Sequence variants of a minibinder against a halobacterial DUF4157 protein

The binder covers a hydrophobic patch on a DUF4157 domain-containing protein from Halobacteria. The patch is formed by one face of a helix, the loop leading into it and a neighboring strand, with several arginines around its edge.

Target sequence: MDDPRLSRRQLLAGVGSVASVATVSGLAAGARQTATLHVRIYPGPTPENVRTVRGWSWAHLESAIAVSRALDTLAREAERRTALEGVDVRLEPASPVSLEVGRDAQETILDAFRERLRERNAITGECCHLLLWWDPLNYDLGYGGVRWPNSHVGKDADEGSQTVANVGATEAWDSRAVTRNMAIHETLHTFLAPDVVDDVIDSRCDHDLGSATRVGETLRISPIATAYAGPDRIGGGTQFHGTGCYDHDSFYRHDGYDGVNRWEYTTTLSEGVREGVARYLERYLATD

Starting binder, 87 residues: GYAGLEIVYKDVPISPLEQIAVEQFVDYLRALDGLSDEDIFEIFLRENDLDFAEEVLDLVERYAPNPLLDDVVRDFKRRVREERRAQ

Backbone model:
């Protein structure tokens, strides 16, 4: 009588018994495992003069599409860099979120966001929940942040992660390019734990996985490097968030400022980020 | 005019984000019905850089072709090329 259910162990044993080179066949821990980059994106409210469809402005859309493309790149890079059999991307636009928080309440915006998701029964383990918020978050903290605790998808408790990127103040004080870069930046935090970062660059600061690449007189700044790569203080002169990791000698790549007169915030992912996320997926998000 | 413009999707897979982008463009045309195409395009570029504007136009062309939208998309793509050359 056939048992159609095969365990991973039975399949590995079957392959080994019928193939003379089974010990070479990649019976490594990640062989036959897959992973998913799962991100759900929530637009926050906009001023009346900003046109939306279903709560989405142009800035929300461009940010989400930039994140989607970054995730596609990361999935293909992870398949190339690891033993994972496949990496799926699941990016979902979600119903808009309205939060009753004050302008000074950046830390409470992430807690309010999490509570609103709990009310909707929308918190999903192994998912990054990204809020795209129009109003300034905090003059001292700048354009985004990840909720602590539960900062890292799949590594922390079953509540997923919550992060926020600004899309309105970046338009007013900087540019659409910064808006896109920040949305990717804040998403990347949730897939880059300090132990993985340390394995890649001998630093526990995930910003150091970013790059600042000189092309002529332009310094091109990748997501997650963002404000940490340069002396300019995007975000209207706000202080950096988090650990204060501003040592450019620690960056995966920082070409320095010599001869630079222009700063370009790109959506092109650094090699450091591509490697870091690939290792993160294999370590924390691989499933049978 | 654009006030009665409707979307007819091609029978191909489209992502939820791409669908929202197409709907945003069509809603934009509807909302600005009564302005000249030149004025509508100028407003569109106030809110979107040339690269993203072109991407939206490409999405509309790819997923929701119809005679009225095709004319607008062709005209706006021509204007995007002109703006690029002027830079």
């Amino acid at each position: 009588m056939d048992d159609p259910r095969l365990s991973r162990r039975q399949l590995l044993a079957g392959v080994g018994s019928v193939a003379s080179v089974a010990t070479v066949s990649g019976l490594a821990a990640g062989a036959r495992q897959t992973a998913t980059l799962h991100v759900r994106i929530y637009p926050g409210p906009t001023p009346e003069n900003v046109r939306t469809v279903r709560g989405w402005s142009w800035a929300h859309l461009e940010s989400a599409i930039a994140v989607s493309r970054a995730l596609d790149t990361l999935a293909r890079e992870a398949e190339r860099r690891t033993a994972l059999e496949g990496v799926d991307v699941r990016l979902e636009p979600a119903s808009p979120v309205s939060l009753e928080v004050g302008r000074d309440a950046q830390e409470t915006i992430l807690d309010a966001f999490r509570e609103r998701l709990r009310e909707r029964n929308a918190i999903t383990g192994e998912c990054c929940h990204l809020l795209l918020w129009w109003d300034p978050l905090n003059y001292d903290l700048g354009y985004g942040g990840v909720r602590w605790p539960n900062s890292h998808v799949g590594k922390d408790a079953d509540e997923g992660s919550q992060t926020v990127a600004n899309v309105g103040a970046t338009e007013a004080w900087d540019s659409r390019a910064v808006t896109r870069n920040m949305a990717i930046h804040e998403t990347l935090h949730t897939f880059l734990a300090p132990d993985v970062v340390d394995d890649v660059i001998d630093s526990r600061c995930d910003h150091d996985l970013g790059s600042a690449t000189r092309v002529g007189e332009t310094l091109r700044i990748s997501p997650i490097a963002t404000a940490y790569a340069g002396p300019d203080r995007i975000g209207g002169g706000t202080q950096f968030h988090g650990t204060g990791c501003y040592d450019h000698d620690s960056f995966y790549r920082h070409d320095g400022y010599d001869g630079v007169n222009r700063w370009e915030y790109t959506t092109t992912l650094s090699e450091g980020v591509r490697e870091g996320v690939a290792r993160y997926l294999e370590r924390y998000l691989a499933t049978d | 005019g654009y006030a009665g413009l409707e979307i007819v999707y091609k029978d191909v897979p489209i992502s939820p984000l791409e669908q929202i982008a197409v709907e945003q463009f069509v809603d934009y045309l509807r909302a600005l019905d009564g302005l000249s195409d030149e004025d509508i395009f100028e407003i569109f570029l106030r809110e979107n850089d040339l690269d993203f504007a072109e991407e939206v136009l490409d999405l509309v062309e790819r997923y929701a072709p119809n005679p009225l939208l095709d004319d607008v998309v062709r005209d706006f793509k021509r204007r995007v090329r002109e703006e690029r050359r002027a830079q």

Helix 1 of the binder lays L17 and I20 against target residues W56, L61, A64, I65 and P93. Side chains from three binder helices, including Y28, F44 and F52, gather around target W58. At the rim, binder E23, D27, D49 and E55 form salt bridges with target R54, R51, R180 and R69, respectively. However reasonable they look, all structures and binding effects here are computed, not measured.

1. L to I at position 59 is computed to be favorable. In binder helix 3, the leucine has no consistent contact with the target, while the isoleucine just grazes target I65. The branched side chain may fit the edge of the hydrophobic patch better, though so light a contact is a thin explanation. This candidate becomes the running best.

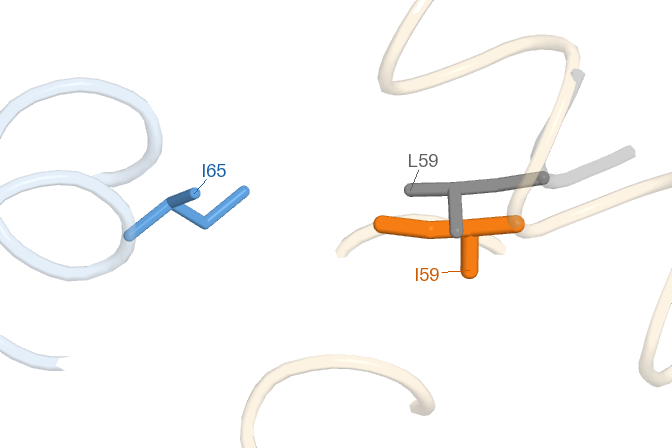
L to I at binder position 59 beside target I65, with the old side chain in gray, the new one in orange and the target in blue. In every panel, a dashed line is a polar contact in that particular model; the description keeps to bonds found in a majority of the models.

2. D to L at position 27 is computed to be unfavorable. Both side chains rest against target V53 from helix 1, so the extra hydrophobic surface finds no new partner. Target R51 is nearby and pairs with this aspartate in the starting design, which suggests that a negative charge is useful here. The binder keeps D27.

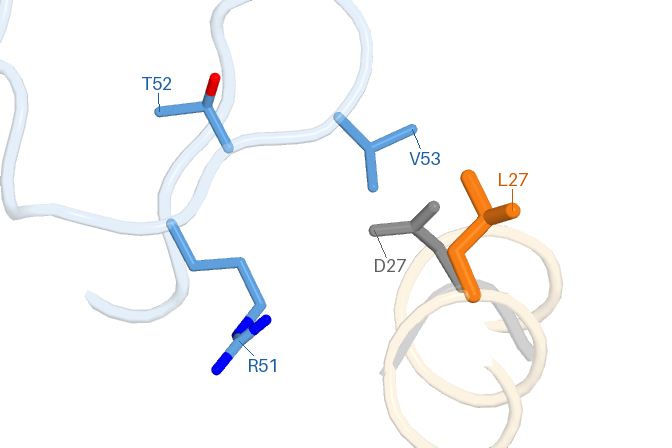
D to L at binder position 27, with target R51, T52 and V53.

3. For N to D at position 48, the computed effect is strongly unfavorable. The asparagine, in the loop after binder helix 2, lies against target W58, but the aspartate holds no lasting contact. Neighboring binder E47 also loses its hydrogen bond to target W58 and its backbone hydrogen bond to target R176. Placing another acid between binder E47 and D49 may distort the loop through repulsion. The mutation is dropped.

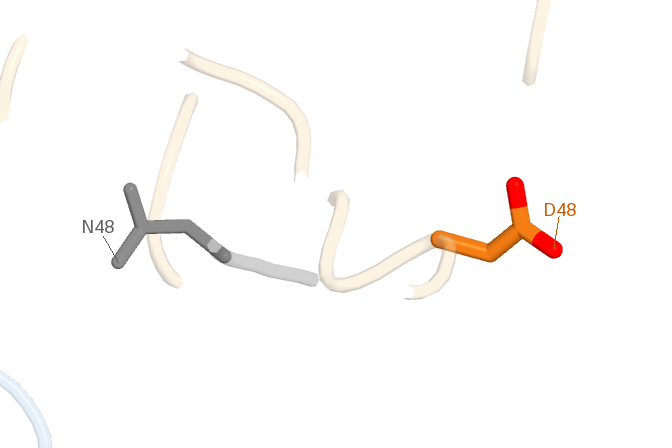
N to D at binder position 48, with the old binder laid onto the new pose and no target residue near enough to draw.

4. E to P at position 55 is computed to be highly unfavorable. The glutamate's salt bridge with target R69 gives way to simple packing, and binder V56 loses touch with target W58. Proline lacks a backbone amide hydrogen, so it probably disturbs helix 3 as well as removing the charge. New contacts from binder L17 to target P93 and binder Q24 to target L61 do not compensate, and the glutamate stays.

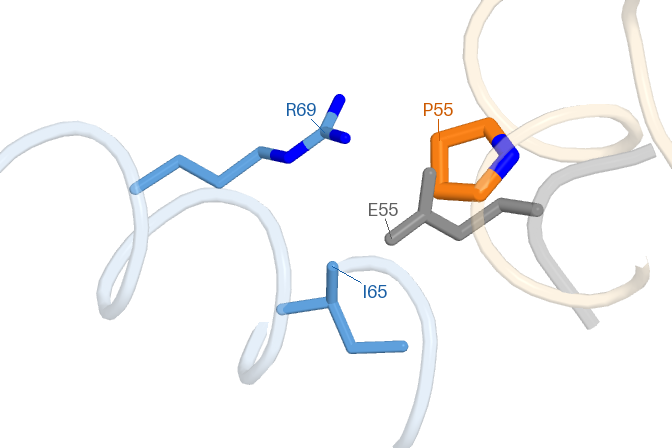
E to P at binder position 55, with target I65 and R69.

5. D to E at position 27 comes out as roughly neutral in the computation. Glutamate meets target V53 just as aspartate does. Set beside the leucine of candidate 2, this suggests that charge matters more than side-chain length at this spot. The running best retains D27.

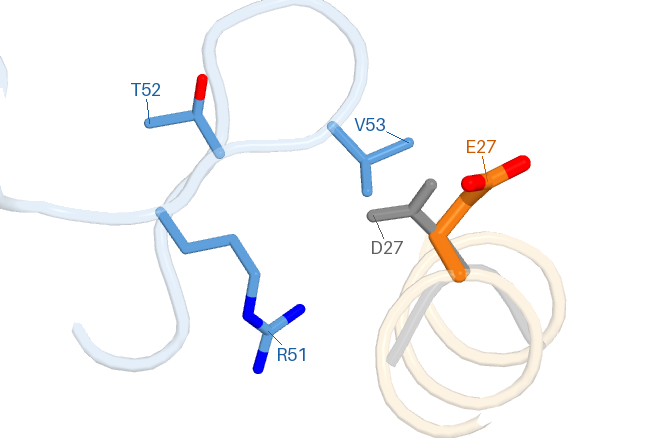
D to E at binder position 27, with target R51, T52 and V53.

6. Together, L to W at position 17 and A to W at position 31 are computed to be very unfavorable. Binder W17 keeps the leucine's contact with target A64 but leaves L61 and I65 for I41, W56, L91, E92 and P93, adding a hydrogen bond to the backbone of target L91. At the other end of helix 1, W31 leans on target R51, which alanine only brushes, and binder I20 gains target L61. The broader footprint may come at the cost of fit, but the penalty cannot be assigned to either tryptophan alone. Neither is kept.

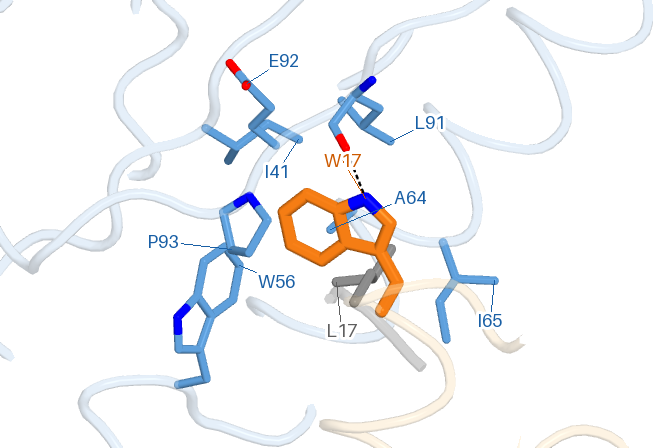
L to W at binder position 17, with target I41, W56, A64, I65, L91, E92 and P93.

7. Combining F to Y at position 44 with F to D at position 52 is computed to be strongly unfavorable. In helix 2, the tyrosine preserves the contact with target W58. In helix 3, the aspartate gives up the ring's packing against target W58 and L61. It gains salt bridges to target R176 and R180 but sits against the like charge of target E62, while binder D49 is no longer close to that glutamate. Lost hydrophobic packing is a likely cause, although the mutations are not tested separately. Both are set aside.

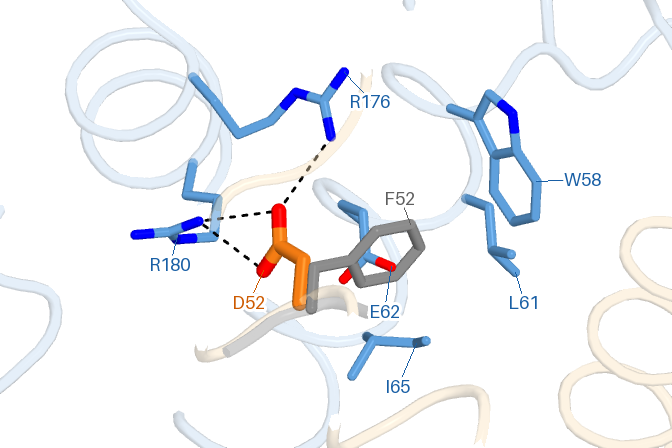
F to D at binder position 52, with target W58, L61, E62, I65, R176 and R180.

8. F to R at position 52 has a large unfavorable computed effect. Phenylalanine covers target W58, L61 and E62, whereas the arginine candidate cannot be placed reliably enough to read its contacts. Taken with candidate 7, the result suggests that this site prefers a hydrophobic ring to a charge of either sign. Binder F52 remains.

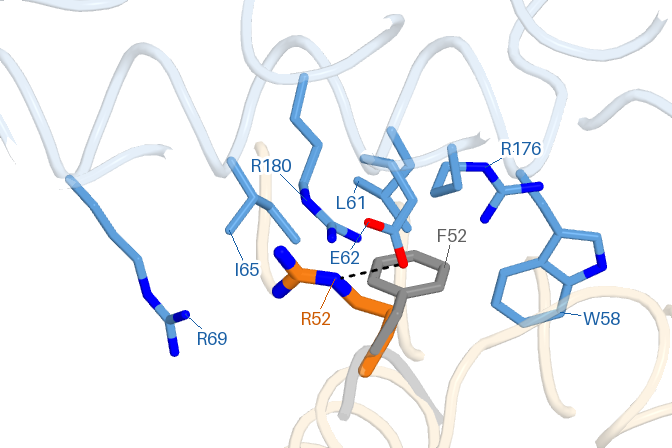
F to R at binder position 52, with target W58, L61, E62, I65, R69, R176 and R180.

9. Q to A at position 24 is computed to be favorable. The glutamine, in the middle of helix 1, hydrogen-bonds to the backbone of target V53 and W56. Alanine forfeits those bonds but still touches target V53 and W58. Meanwhile target L61 trades its contacts with binder L17 and A21 for one with I20. A small, helix-favoring residue may let the helix settle better, and the glutamine's bonds may not repay the cost of burying its amide. A24 joins I59 in the running best.

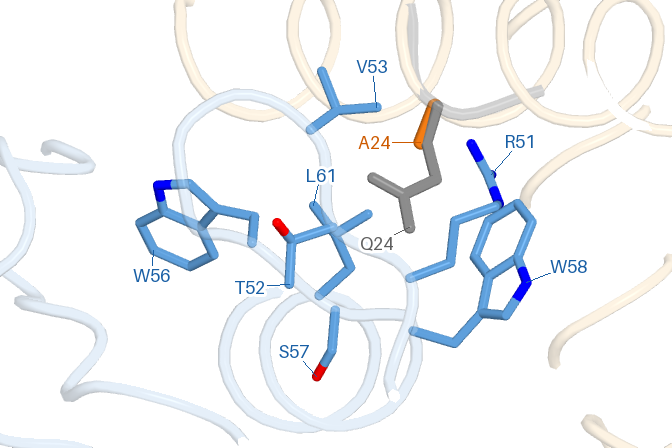
Q to A at binder position 24, with target R51, T52, V53, W56, S57, W58 and L61.

10. The pairing of E to V at position 23 and F to M at position 44 is computed to be highly unfavorable. Valine exchanges helix 1's salt bridge to target R54 for contact with target V53, and methionine fails to hold the phenylalanine's place against target W58. Binder I20 also loses target R54 and L61, though binder L17 regains the latter. Either the missing charge pair or the missing ring could account for the result, and neither mutation is carried forward.

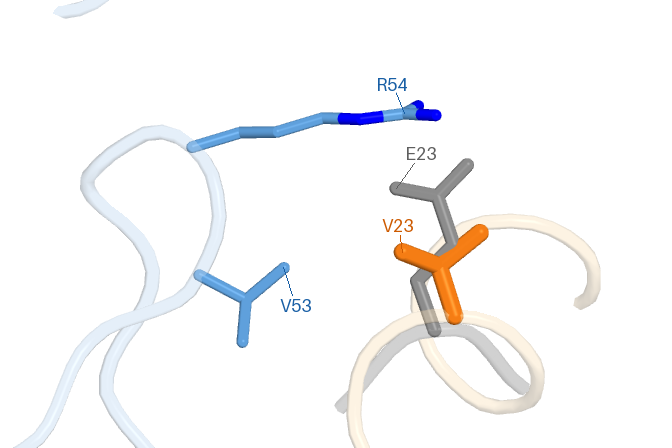
E to V at binder position 23, with target V53 and R54.

11. With Y to H at position 28 and D to S at position 49, the computed outcome is favorable. Histidine stays against target W58 and forms a hydrogen bond to target R51, where tyrosine only packs. In the binder loop, the aspartate pairs with target R180 but lies close to the negative target E62; serine hydrogen-bonds to both, plausibly relieving repulsion. Binder A31 gains contact with target R51, while binder A24 and E55 lose target V53 and I65, respectively, and binder N48 loses a hydrogen bond to target R176. The separate contributions are unknown, and both mutations enter the running best.

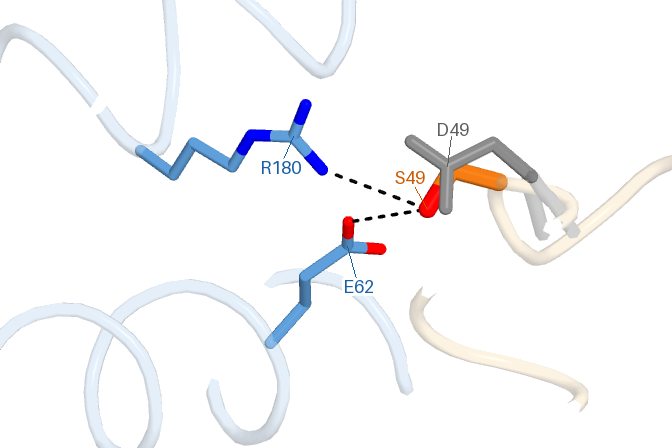
D to S at binder position 49, with target E62 and R180.

12. E to K at position 23 is computed to be unfavorable. The salt bridge to target R54 disappears, and the lysine makes only glancing contact with target V53 and R54. A positive charge beside an arginine is probably a poor match, and the value of an acid here would also fit candidate 10. Binder E23 is retained.

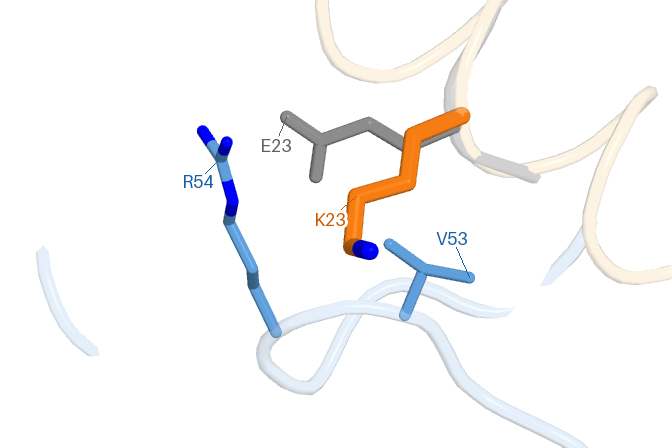
E to K at binder position 23, with target V53 and R54.

13. L to W at position 17 plus N to L at position 48 gives an unfavorable computed result. The tryptophan again leaves target I65 and reaches target I41, L91, E92 and P93, with a hydrogen bond to the L91 backbone. Binder L48 touches target W58 as the asparagine does, and binder I20 loses target R54. The recurrence of W17 casts suspicion on it, but the loop mutation may contribute too. The running best is unchanged.

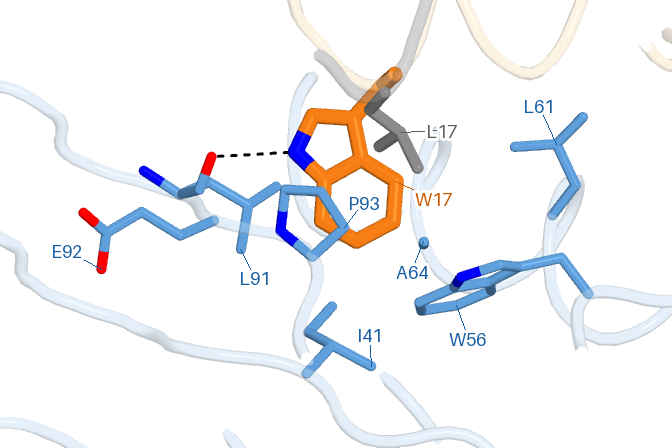
L to W at binder position 17, with target I41, W56, L61, A64, L91, E92 and P93.

14. Q to S at position 19 is computed to be about neutral. On helix 1, the glutamine skims target R54, and the serine forms a hydrogen bond to it. That bond may add little because binder E23 already engages the same arginine. The binder keeps Q19.

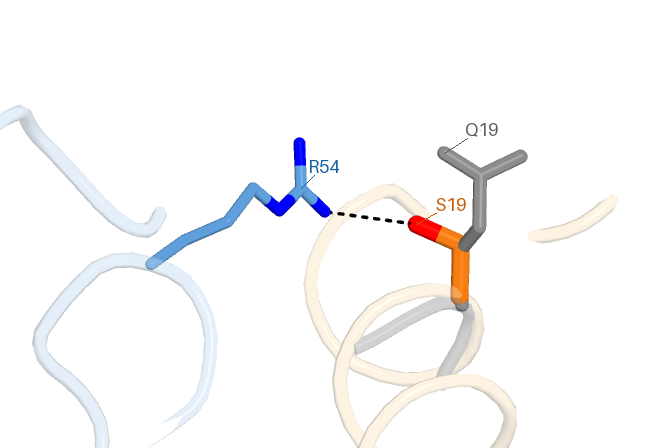
Q to S at binder position 19, with target R54.

15. On its own, L to Y at position 17 is computed to be unfavorable. Tyrosine retains target W56 and A64, loses I65 and extends to I41, L91, E92 and P93, hydrogen-bonding to the backbone of target E92. Binder A31 also parts from target R51. The shift resembles that of both tryptophan candidates, suggesting that leucine's fit against the target helix is worth more than a longer reach toward the strand. Leucine stays.

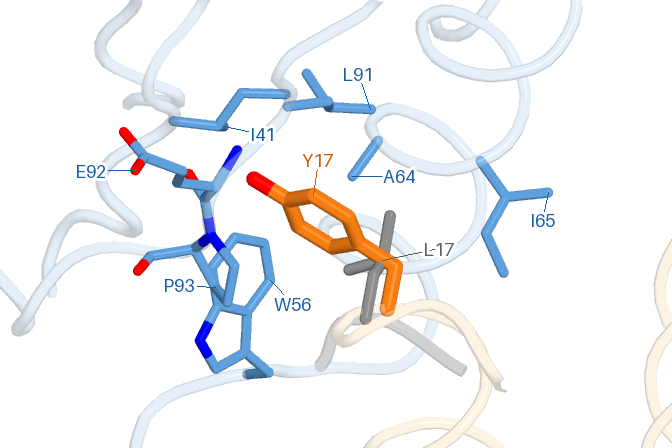
L to Y at binder position 17, with target I41, W56, A64, I65, L91, E92 and P93.

The best design overall is candidate 11, which carries Q to A at position 24, Y to H at position 28, D to S at position 49 and L to I at position 59. It is computed to be far more favorable than the start, and its interface is predicted with confidence.

Final binder: GYAGLEIVYKDVPISPLEQIAVEAFVDHLRALDGLSDEDIFEIFLRENSLDFAEEVLDIVERYAPNPLLDDVVRDFKRRVREERRAQ

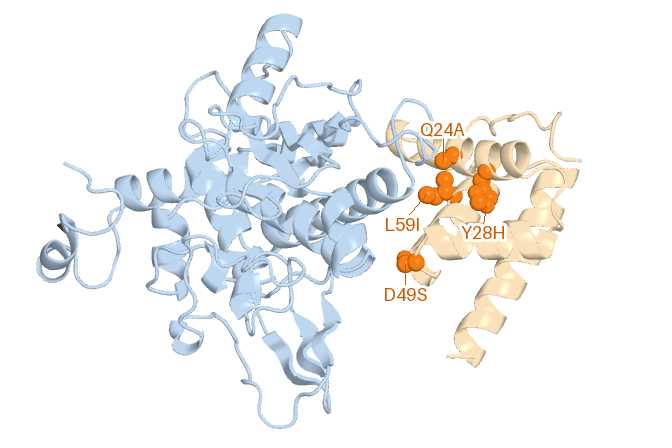
The whole final complex, with the target in pale blue, the binder in pale orange and the side chains that differ from the start as orange spheres.

The predictions favor a binder that surrounds target W58 and covers the adjacent L61, A64 and I65 with well-fitted hydrophobic groups. On the binder, that means phenylalanine at 52 and probably at 44, aliphatic residues at 17 and 20, a small alanine at 24 and isoleucine at 59. Around the rim they favor acids at binder positions 23, 27 and probably 55, facing target R54, R51 and R69. Histidine at 28 and serine at 49 are favored as a pair, with the neutral serine bridging the opposite charges of target E62 and R180. The predictions argue against large aromatics at binder position 17, a charge at 52, aspartate in place of N48, proline at 55, and nonpolar or positive replacements for the acids at 23 and 27, so far as these are sampled.